Tuning a minibinder against a putative bacterial pterin-4-alpha-carbinolamine dehydratase

Target sequence: MPGRGKRAKAPAKAKAGKSTSGLTGWNKVSGRDAIAKTFVFPDFNQAFSFMGRVAMEAERLGHHPEWRNDYNRVEVTLTTHKVGRVTSRDIAFAKIIDQLAGLA

Starting binder, 93 residues: SEKKKEMIEELKKLKKEAKKELKKAPKKFPKEVLRKLVMTFYRIYLKYIKGSDAMKVVFESMLNTDNPKRAAKVLYYLLEELIKHLERQIEKE

Predicted complex (target, then binder):
């Protein structure tokens, strides 16, 4: 009987496809399939304003970051919790977040 | 200190009101309710935190939203984060 695949192909890593090329300052999190970046602002008002803009986009996209704020610093971590790894949704959101940081 | 504690109390009151309104909301959250919540948050913010054109932009963005429920959820989130920030500052004192 024909009709059965031989070997499983390599994991579908090529489908996630997007390297971090085009992203600046986003680093892989040690021990976890996630990317993270720390944003530093001149003061709390600018950091908080940035968080507000990101939160508006997160609600619109239905895709939420993990984050931590300490005064003028915002640490953002992205992963797709449903699958436990970085996906193209995370890469696209990272680009949006970078643009929003430039507006703060 | 005393100002941060006063601000926290006002923010917690607003947070409770926002939560109640979000629980009442049918699928479509009334824009007038959102406007009242945002303007109250803005008033509290300006009373205690000086000189923030950056936050004015955020509040205006919420008022101009095409989805008031989404903006109300963001407002609730920002209230939680601001309260956490103020509590951390008091703990460091």
């Amino acid at each position: 009987m024909p009709g059965r695949g031989k070997r499983a192909k390599a994991p579908a890593k090529a489908k996630a496809g997007k390297s971090t090329s085009g992203l600046t300052g986003w680093n892989k999190v040690s021990g976890r399939d996630a990317i993270a970046k720390t944003f530093v602002f001149p003061d709390f008002n600018q950091a908080f304003s940035f968080m507000g803009r990101v939160a508006m986009e997160a609600e619109r996209l239905g895709h939420h970051p993990e984050w931590r704020n300490d005064y003028n610093r915002v640490e953002v971590t992205l992963t797709t919790h449903k699958v436990g790894r970085v996906t193209s949704r995370d890469i696209a959101f990272a680009k949006i977040i970078d643009q929003l940081a430039g507006l703060a | 200190s005393e100002k941060k504690k006063e601000m926290i109390e006002e923010l917690k009151k607003l947070k409770k009101e926002a939560k109640k309104e979000l629980k009442k909301a049918p699928k479509k959250f009334p824009k007038e309710v959102l406007r009242k919540l945002v303007m109250t948050f803005y008033r509290i913010y300006l009373k205690y935190i000086k000189g923030s054109d950056a936050m004015k932009v955020v509040f205006e963005s919420m008022l101009n939203t095409d989805n008031p429920k989404r903006a109300a959820k963001v407002l609730y989130y920002l209230l939680e984060e601001l309260i956490k920030h103020l509590e951390r500052q008091i703990e460091k004192e």

The site is mostly a helical face of the target. It runs from F44 and F48 past M51, G52, A55 and M56 to the charged E59 and R60, with polar N45, Q46, S49 and R53 alongside. Target W67, N69 and D70 add a strand edge, followed by Y71 in a loop.

All structures and outcomes here are computed, so binding verdicts describe the predicted interface and have no experiment behind them. Each step changes the working design, the best binder so far, and is compared with it.

1. The first changes are G51P, R70F and L82I. Binder G51 grazes target N45, R70 lies against target E59 and R60 and hydrogen-bonds to the E59 backbone, and L82 covers target F44 and F48. Predicted affinity falls sharply, and the changes are dropped. The binder shifts, with F70 meeting target E59 and H64. Despite some new contacts, hydrogen bonds to target N45, E59 and N69 disappear, which may explain the loss.

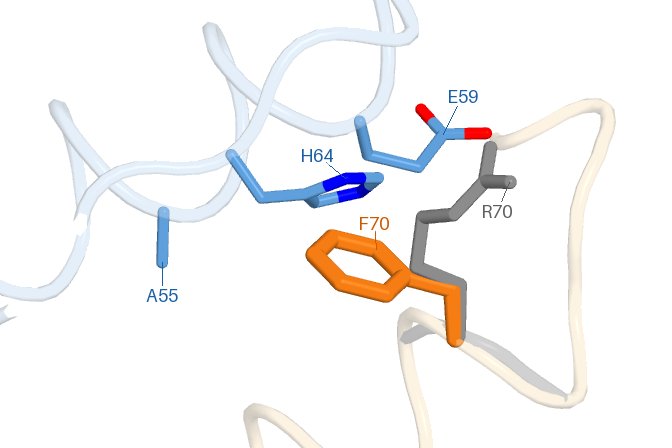
R70F near target A55, E59 and H64, with the old binder overlaid on the new pose, the old side chain gray, the new one orange and target residues blue. Dashes in these pictures mark polar contacts in a single prediction; a bond that most other predictions lack is treated as absent in the text.

2. Next come S52Y, M55K and K92R. Binder S52 brushes target N45, M55 rests on target F48 and S49, and K92 forms a salt bridge with target D70. The variant is a poorer predicted binder and is set aside. R92 keeps the bridge, but Y52 finds no steady contact and K55 only skims target N45. Losing the methionine's packing is a plausible cause.

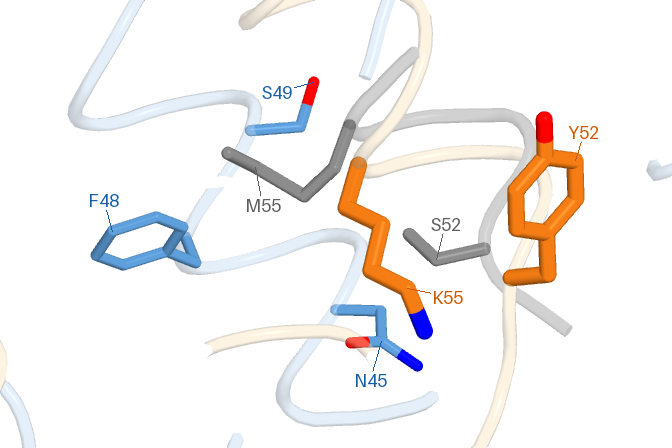
M55K and S52Y beside target N45, F48 and S49.

3. S52G alone removes the loop side chain that brushes target N45. Predicted affinity is essentially unchanged, so serine stays. Glycine makes the same faint contact, suggesting that the side chain contributes little at this stage.

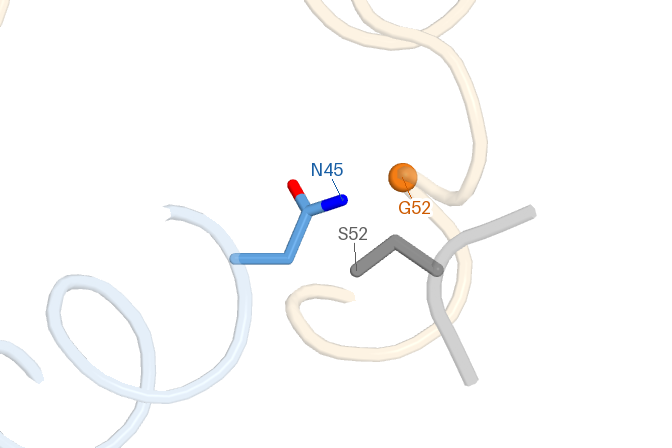
S52G next to target N45.

4. This step combines I49L, Y77M and L78F. Binder I49 grazes target N45, Y77 leans on target W67, and L78 sits over target F48 and G52. The modelled interaction gets much weaker, and nothing is kept. L49 has no steady partner, while M77 and F78 touch the same residues as before, so the contacts do not explain so large a drop.

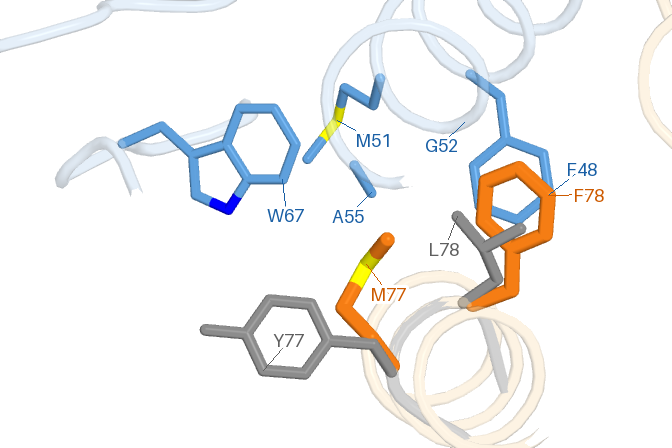
L78F and Y77M near target F48, G52 and W67, with the old binder overlaid on the new pose.

5. Y45M, V74L and L82I go in together. Binder Y45 hydrogen-bonds to target N45 and touches F48, V74 nestles among target A55, M56 and E59, and L82 covers target F44 and F48. The result is expected to be a far weaker binder and is discarded. No reliable bound arrangement emerges, and the blame cannot be divided among the changes.

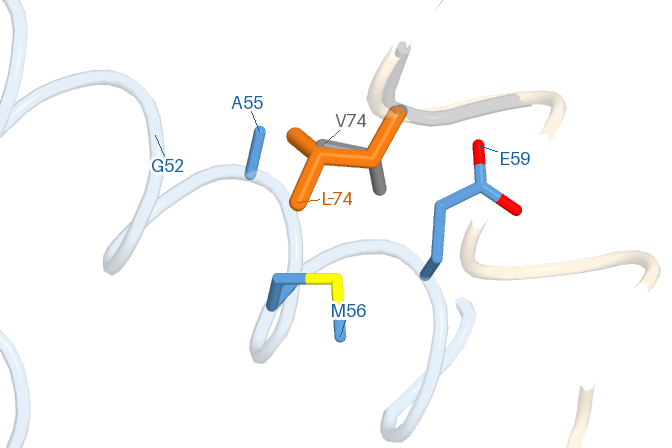
V74L near target A55, M56 and E59, with the variant overlaid on the earlier pose.

6. V58S replaces a valine on the binder's third helix that sits against target S49 and G52. Predicted affinity falls steeply, so valine stays. Serine makes only glancing contact with target S49 and R53. Small target residues leave room for a branched nonpolar side chain, and serine is probably too small and polar to fill it.

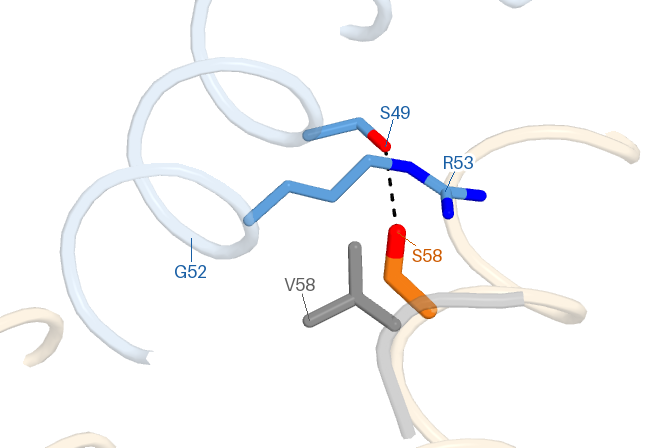
V58S opposite target S49, G52 and R53.

7. R70H, A71F and V74M alter the binder's fourth helix, where R70 contacts target E59 and R60, A71 grazes target M56, and V74 meets target A55, M56 and E59. This is a much poorer predicted binder and is not kept. It cannot be placed with confidence, perhaps because the added bulk at 71 and 74 crowds the target helix.

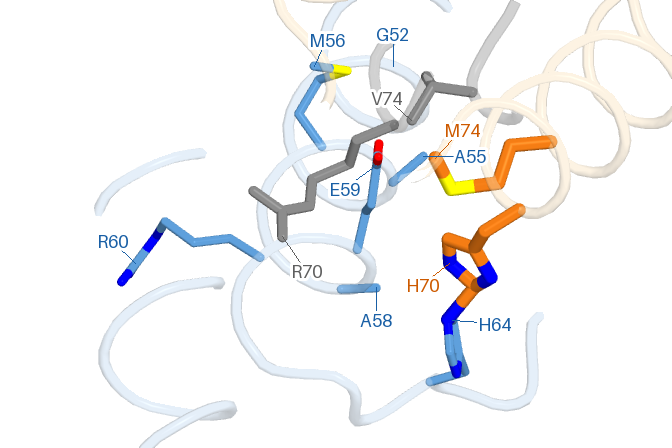
V74M and R70H facing target A55, M56, E59 and R60.

8. Y77F removes the hydroxyl from the binder ring that leans on target W67. Predicted affinity rises, and F77 joins the working design. The ring now reaches target M51 and A55 as well as W67. This nonpolar patch likely suits phenylalanine because there is no hydroxyl to pull out of water.

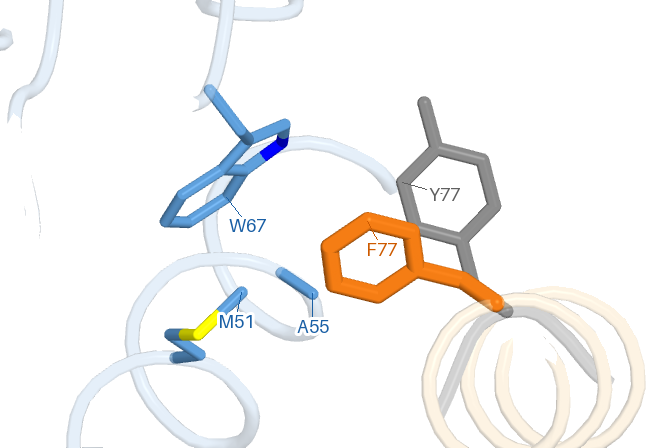
Y77F among target M51, A55 and W67.

9. E81R reverses the charge of a binder residue lying against target M51. The modelled interaction holds about level, and E81 remains. Arginine only skims target F48, W67 and N69, which suggests that the sign of the charge matters little here.

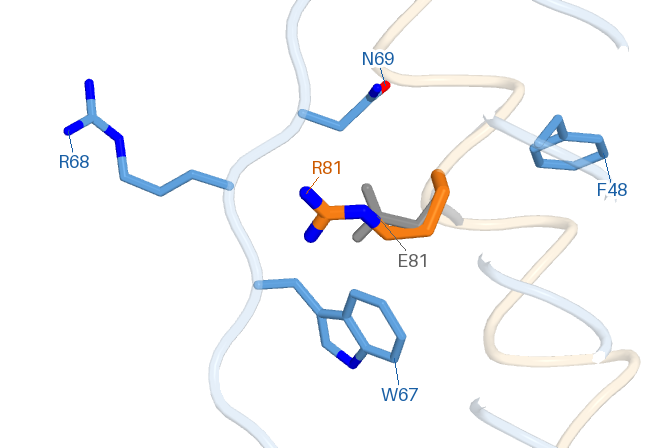
E81R near target F48, W67 and N69, with the old binder overlaid on the new pose.

10. L82R exchanges the leucine covering target F44 and F48 for arginine. The variant is expected to be a weaker binder and is dropped. Arginine touches both rings and even adds a hydrogen bond to target N45, but that apparently fails to repay the cost of putting a charge on a hydrophobic patch.

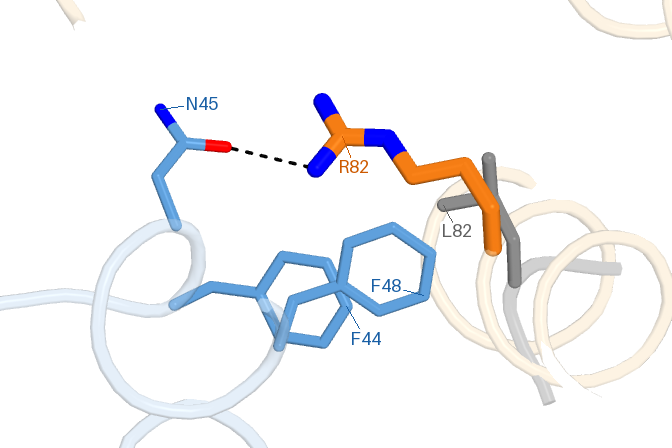
L82R beside target F44, N45 and F48.

11. The next set is A54V, M62L and L82F. Binder A54 lightly touches target N45, Q46, S49 and R53, M62 rests on target M56, and L82 covers target F44 and F48. The modelled interaction gets stronger, and all three changes carry forward. V54 settles against target N45 and S49, while L62 and F82 keep their predecessors' partners. Binder Y48 gains target F44, and binder I49 and S52 engage target N45, the serine by a hydrogen bond, though V58 loses target G52. Aromatic packing by F82 may help, but this step does not isolate it.

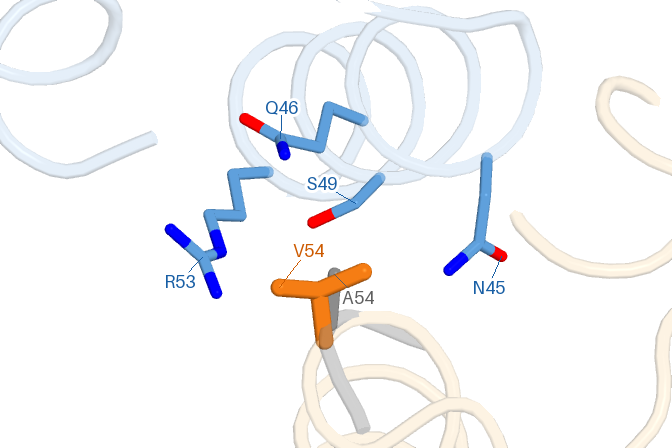
A54V near target N45, Q46, S49 and R53.

12. V54A reverts the valine now sitting against target N45 and S49. Predicted affinity hardly moves, and the working design keeps V54. Alanine merely grazes target N45, S49 and R53, so the previous gain probably comes from M62L, L82F or both.

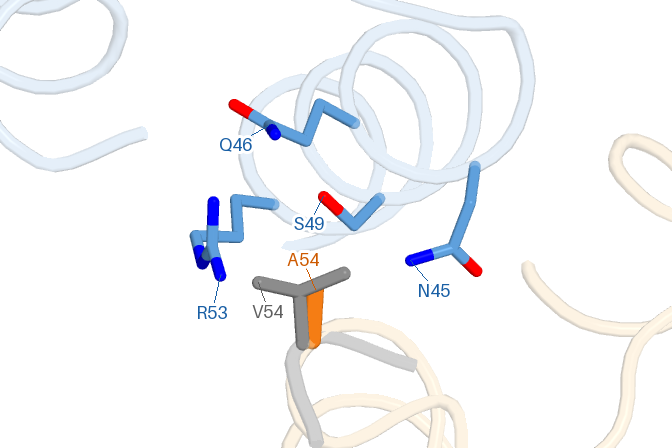
V54A near target N45, Q46, S49 and R53.

13. V54F, F77R and L78T follow. Binder V54 touches target N45 and S49, F77 covers target M51, A55 and W67, and L78 lies over target F48 and G52. The variant is a far poorer predicted binder, with no dependable placement, and is discarded. Charge and polarity at the nonpolar center are likely culprits, though the bulk of F54 could contribute.

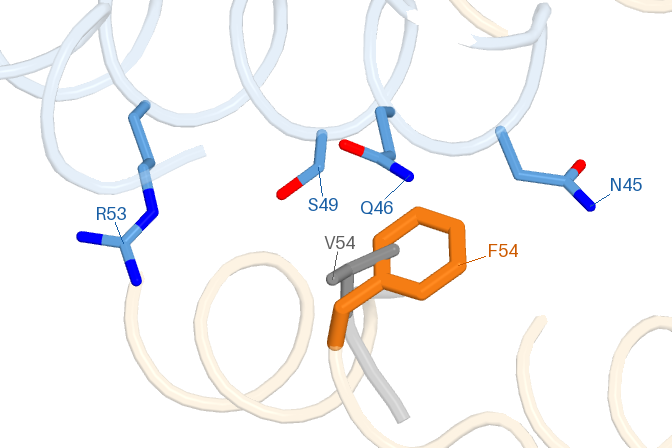
V54F beside target N45, Q46, S49 and R53.

14. This step makes I49V, L78F and F82A. Binder I49 contacts target N45, while L78 and F82 share target F48 and reach G52 and F44 respectively. Predicted affinity falls a long way, and none is kept. No convincing complex forms in the model. Alanine may leave the target's rings uncovered, and L78F has now appeared in two large losses, though never alone.

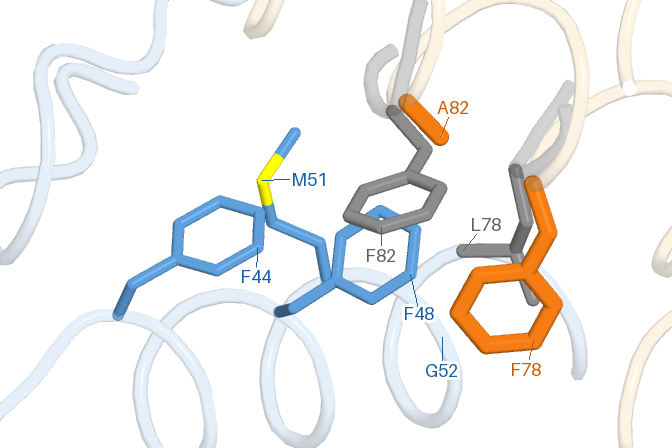
L78F and F82A facing target F44, F48, M51 and G52.

15. L62F, L78E and F82T replace the leucine on target M56 and the pair covering target F44, F48 and G52. The modelled interaction gets far weaker, so the working design stands. The binding geometry is uncertain, but an acid and a small polar residue plausibly make poor partners for the target's phenylalanines.

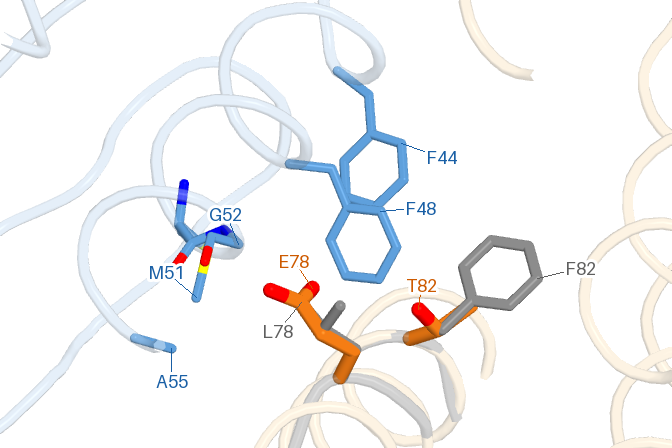
L78E and F82T near target F44, F48 and G52, with the variant overlaid on the earlier pose.

16. Next are L78I, E81D and R88N. Binder L78 sits over target F48 and G52, E81 touches target M51, and R88 hydrogen-bonds to the backbone of target N69. The result is expected to be a much weaker binder and is dropped. With no trustworthy arrangement to inspect, one can only suspect that D81 and N88 lack reach, or that isoleucine's branching near the backbone fits badly.

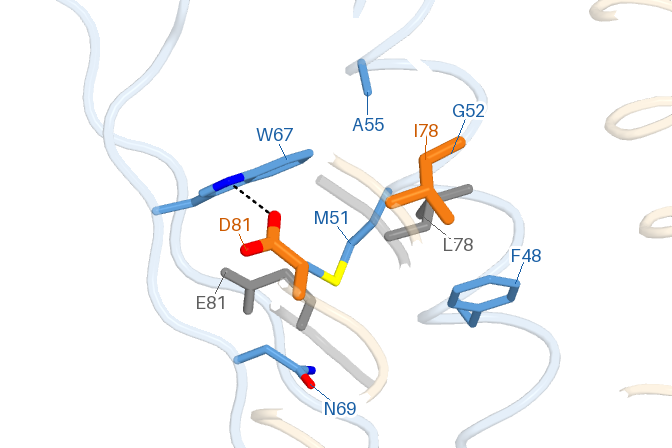
L78I and E81D near target F48, M51, G52 and N69.

17. F77Y restores the hydroxyl on the ring covering target M51, A55 and W67. Predicted affinity falls, so F77 stays. Tyrosine hydrogen-bonds to target W67 but loses M51. Elsewhere, binder V58 regains target G52, and S52 loses its bond to target N45. As in step 8, nonpolar packing seems worth more here than the hydroxyl.

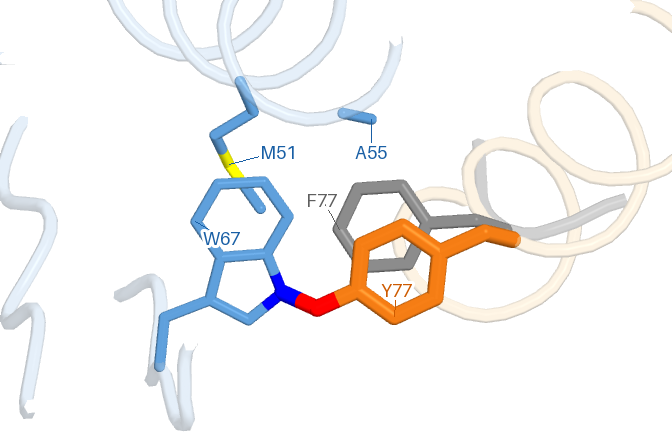
F77Y among target M51, A55 and W67.

18. Y45F, R70E and V74T come together. Binder Y45 bonds to target N45 and touches F48, R70 lies along target E59 and R60, and V74 meets target A55, M56 and E59. The modelled interaction gets much weaker, and the changes are rejected. No confident placement results. The missing hydroxyl, repulsion between binder E70 and target E59, and polarity at 74 could each contribute.

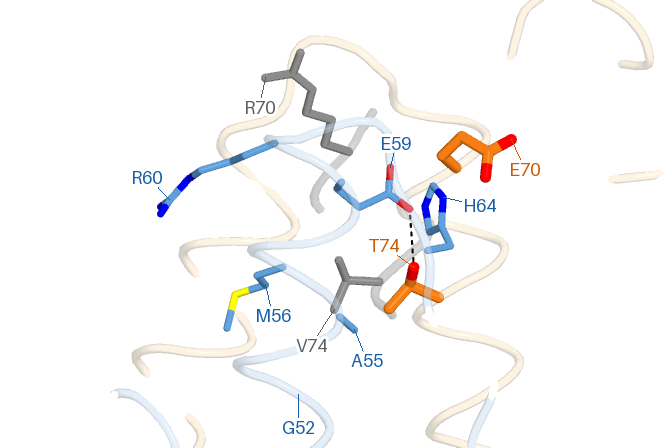
V74T and R70E facing target A55, M56, E59 and R60.

The best design overall comes from step 11. It carries A54V, M62L, Y77F and L82F, has a confidently modelled interface, and is a far better predicted binder than the start.

Final sequence: SEKKKEMIEELKKLKKEAKKELKKAPKKFPKEVLRKLVMTFYRIYLKYIKGSDVMKVVFESLLNTDNPKRAAKVLYFLLEEFIKHLERQIEKE

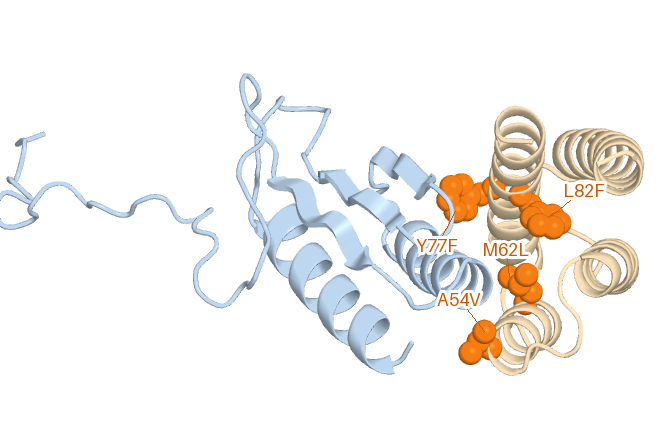
The final complex, with the target pale blue, the binder pale orange and side chains that differ from the start as orange spheres.

For this target, the predictions favor a close-fitting nonpolar surface. The clearest evidence is for binder phenylalanine at 77 against target M51, A55 and W67, valine at 58 by target S49, and a large hydrophobic residue at 82, phenylalanine in the best design, on target F44 and F48. Binder L62, V74 and L78 complete that surface, with Y45, R70, R88 and K92 at its rim, although these positions change only in combinations. Binder 54 accepts alanine or valine, and 81 glutamate or arginine. The predictions disfavor serine at 58, tyrosine at 77 and arginine at 82, even though the last two can add a hydrogen bond, and every combination that replaces V74 or L78 fares badly.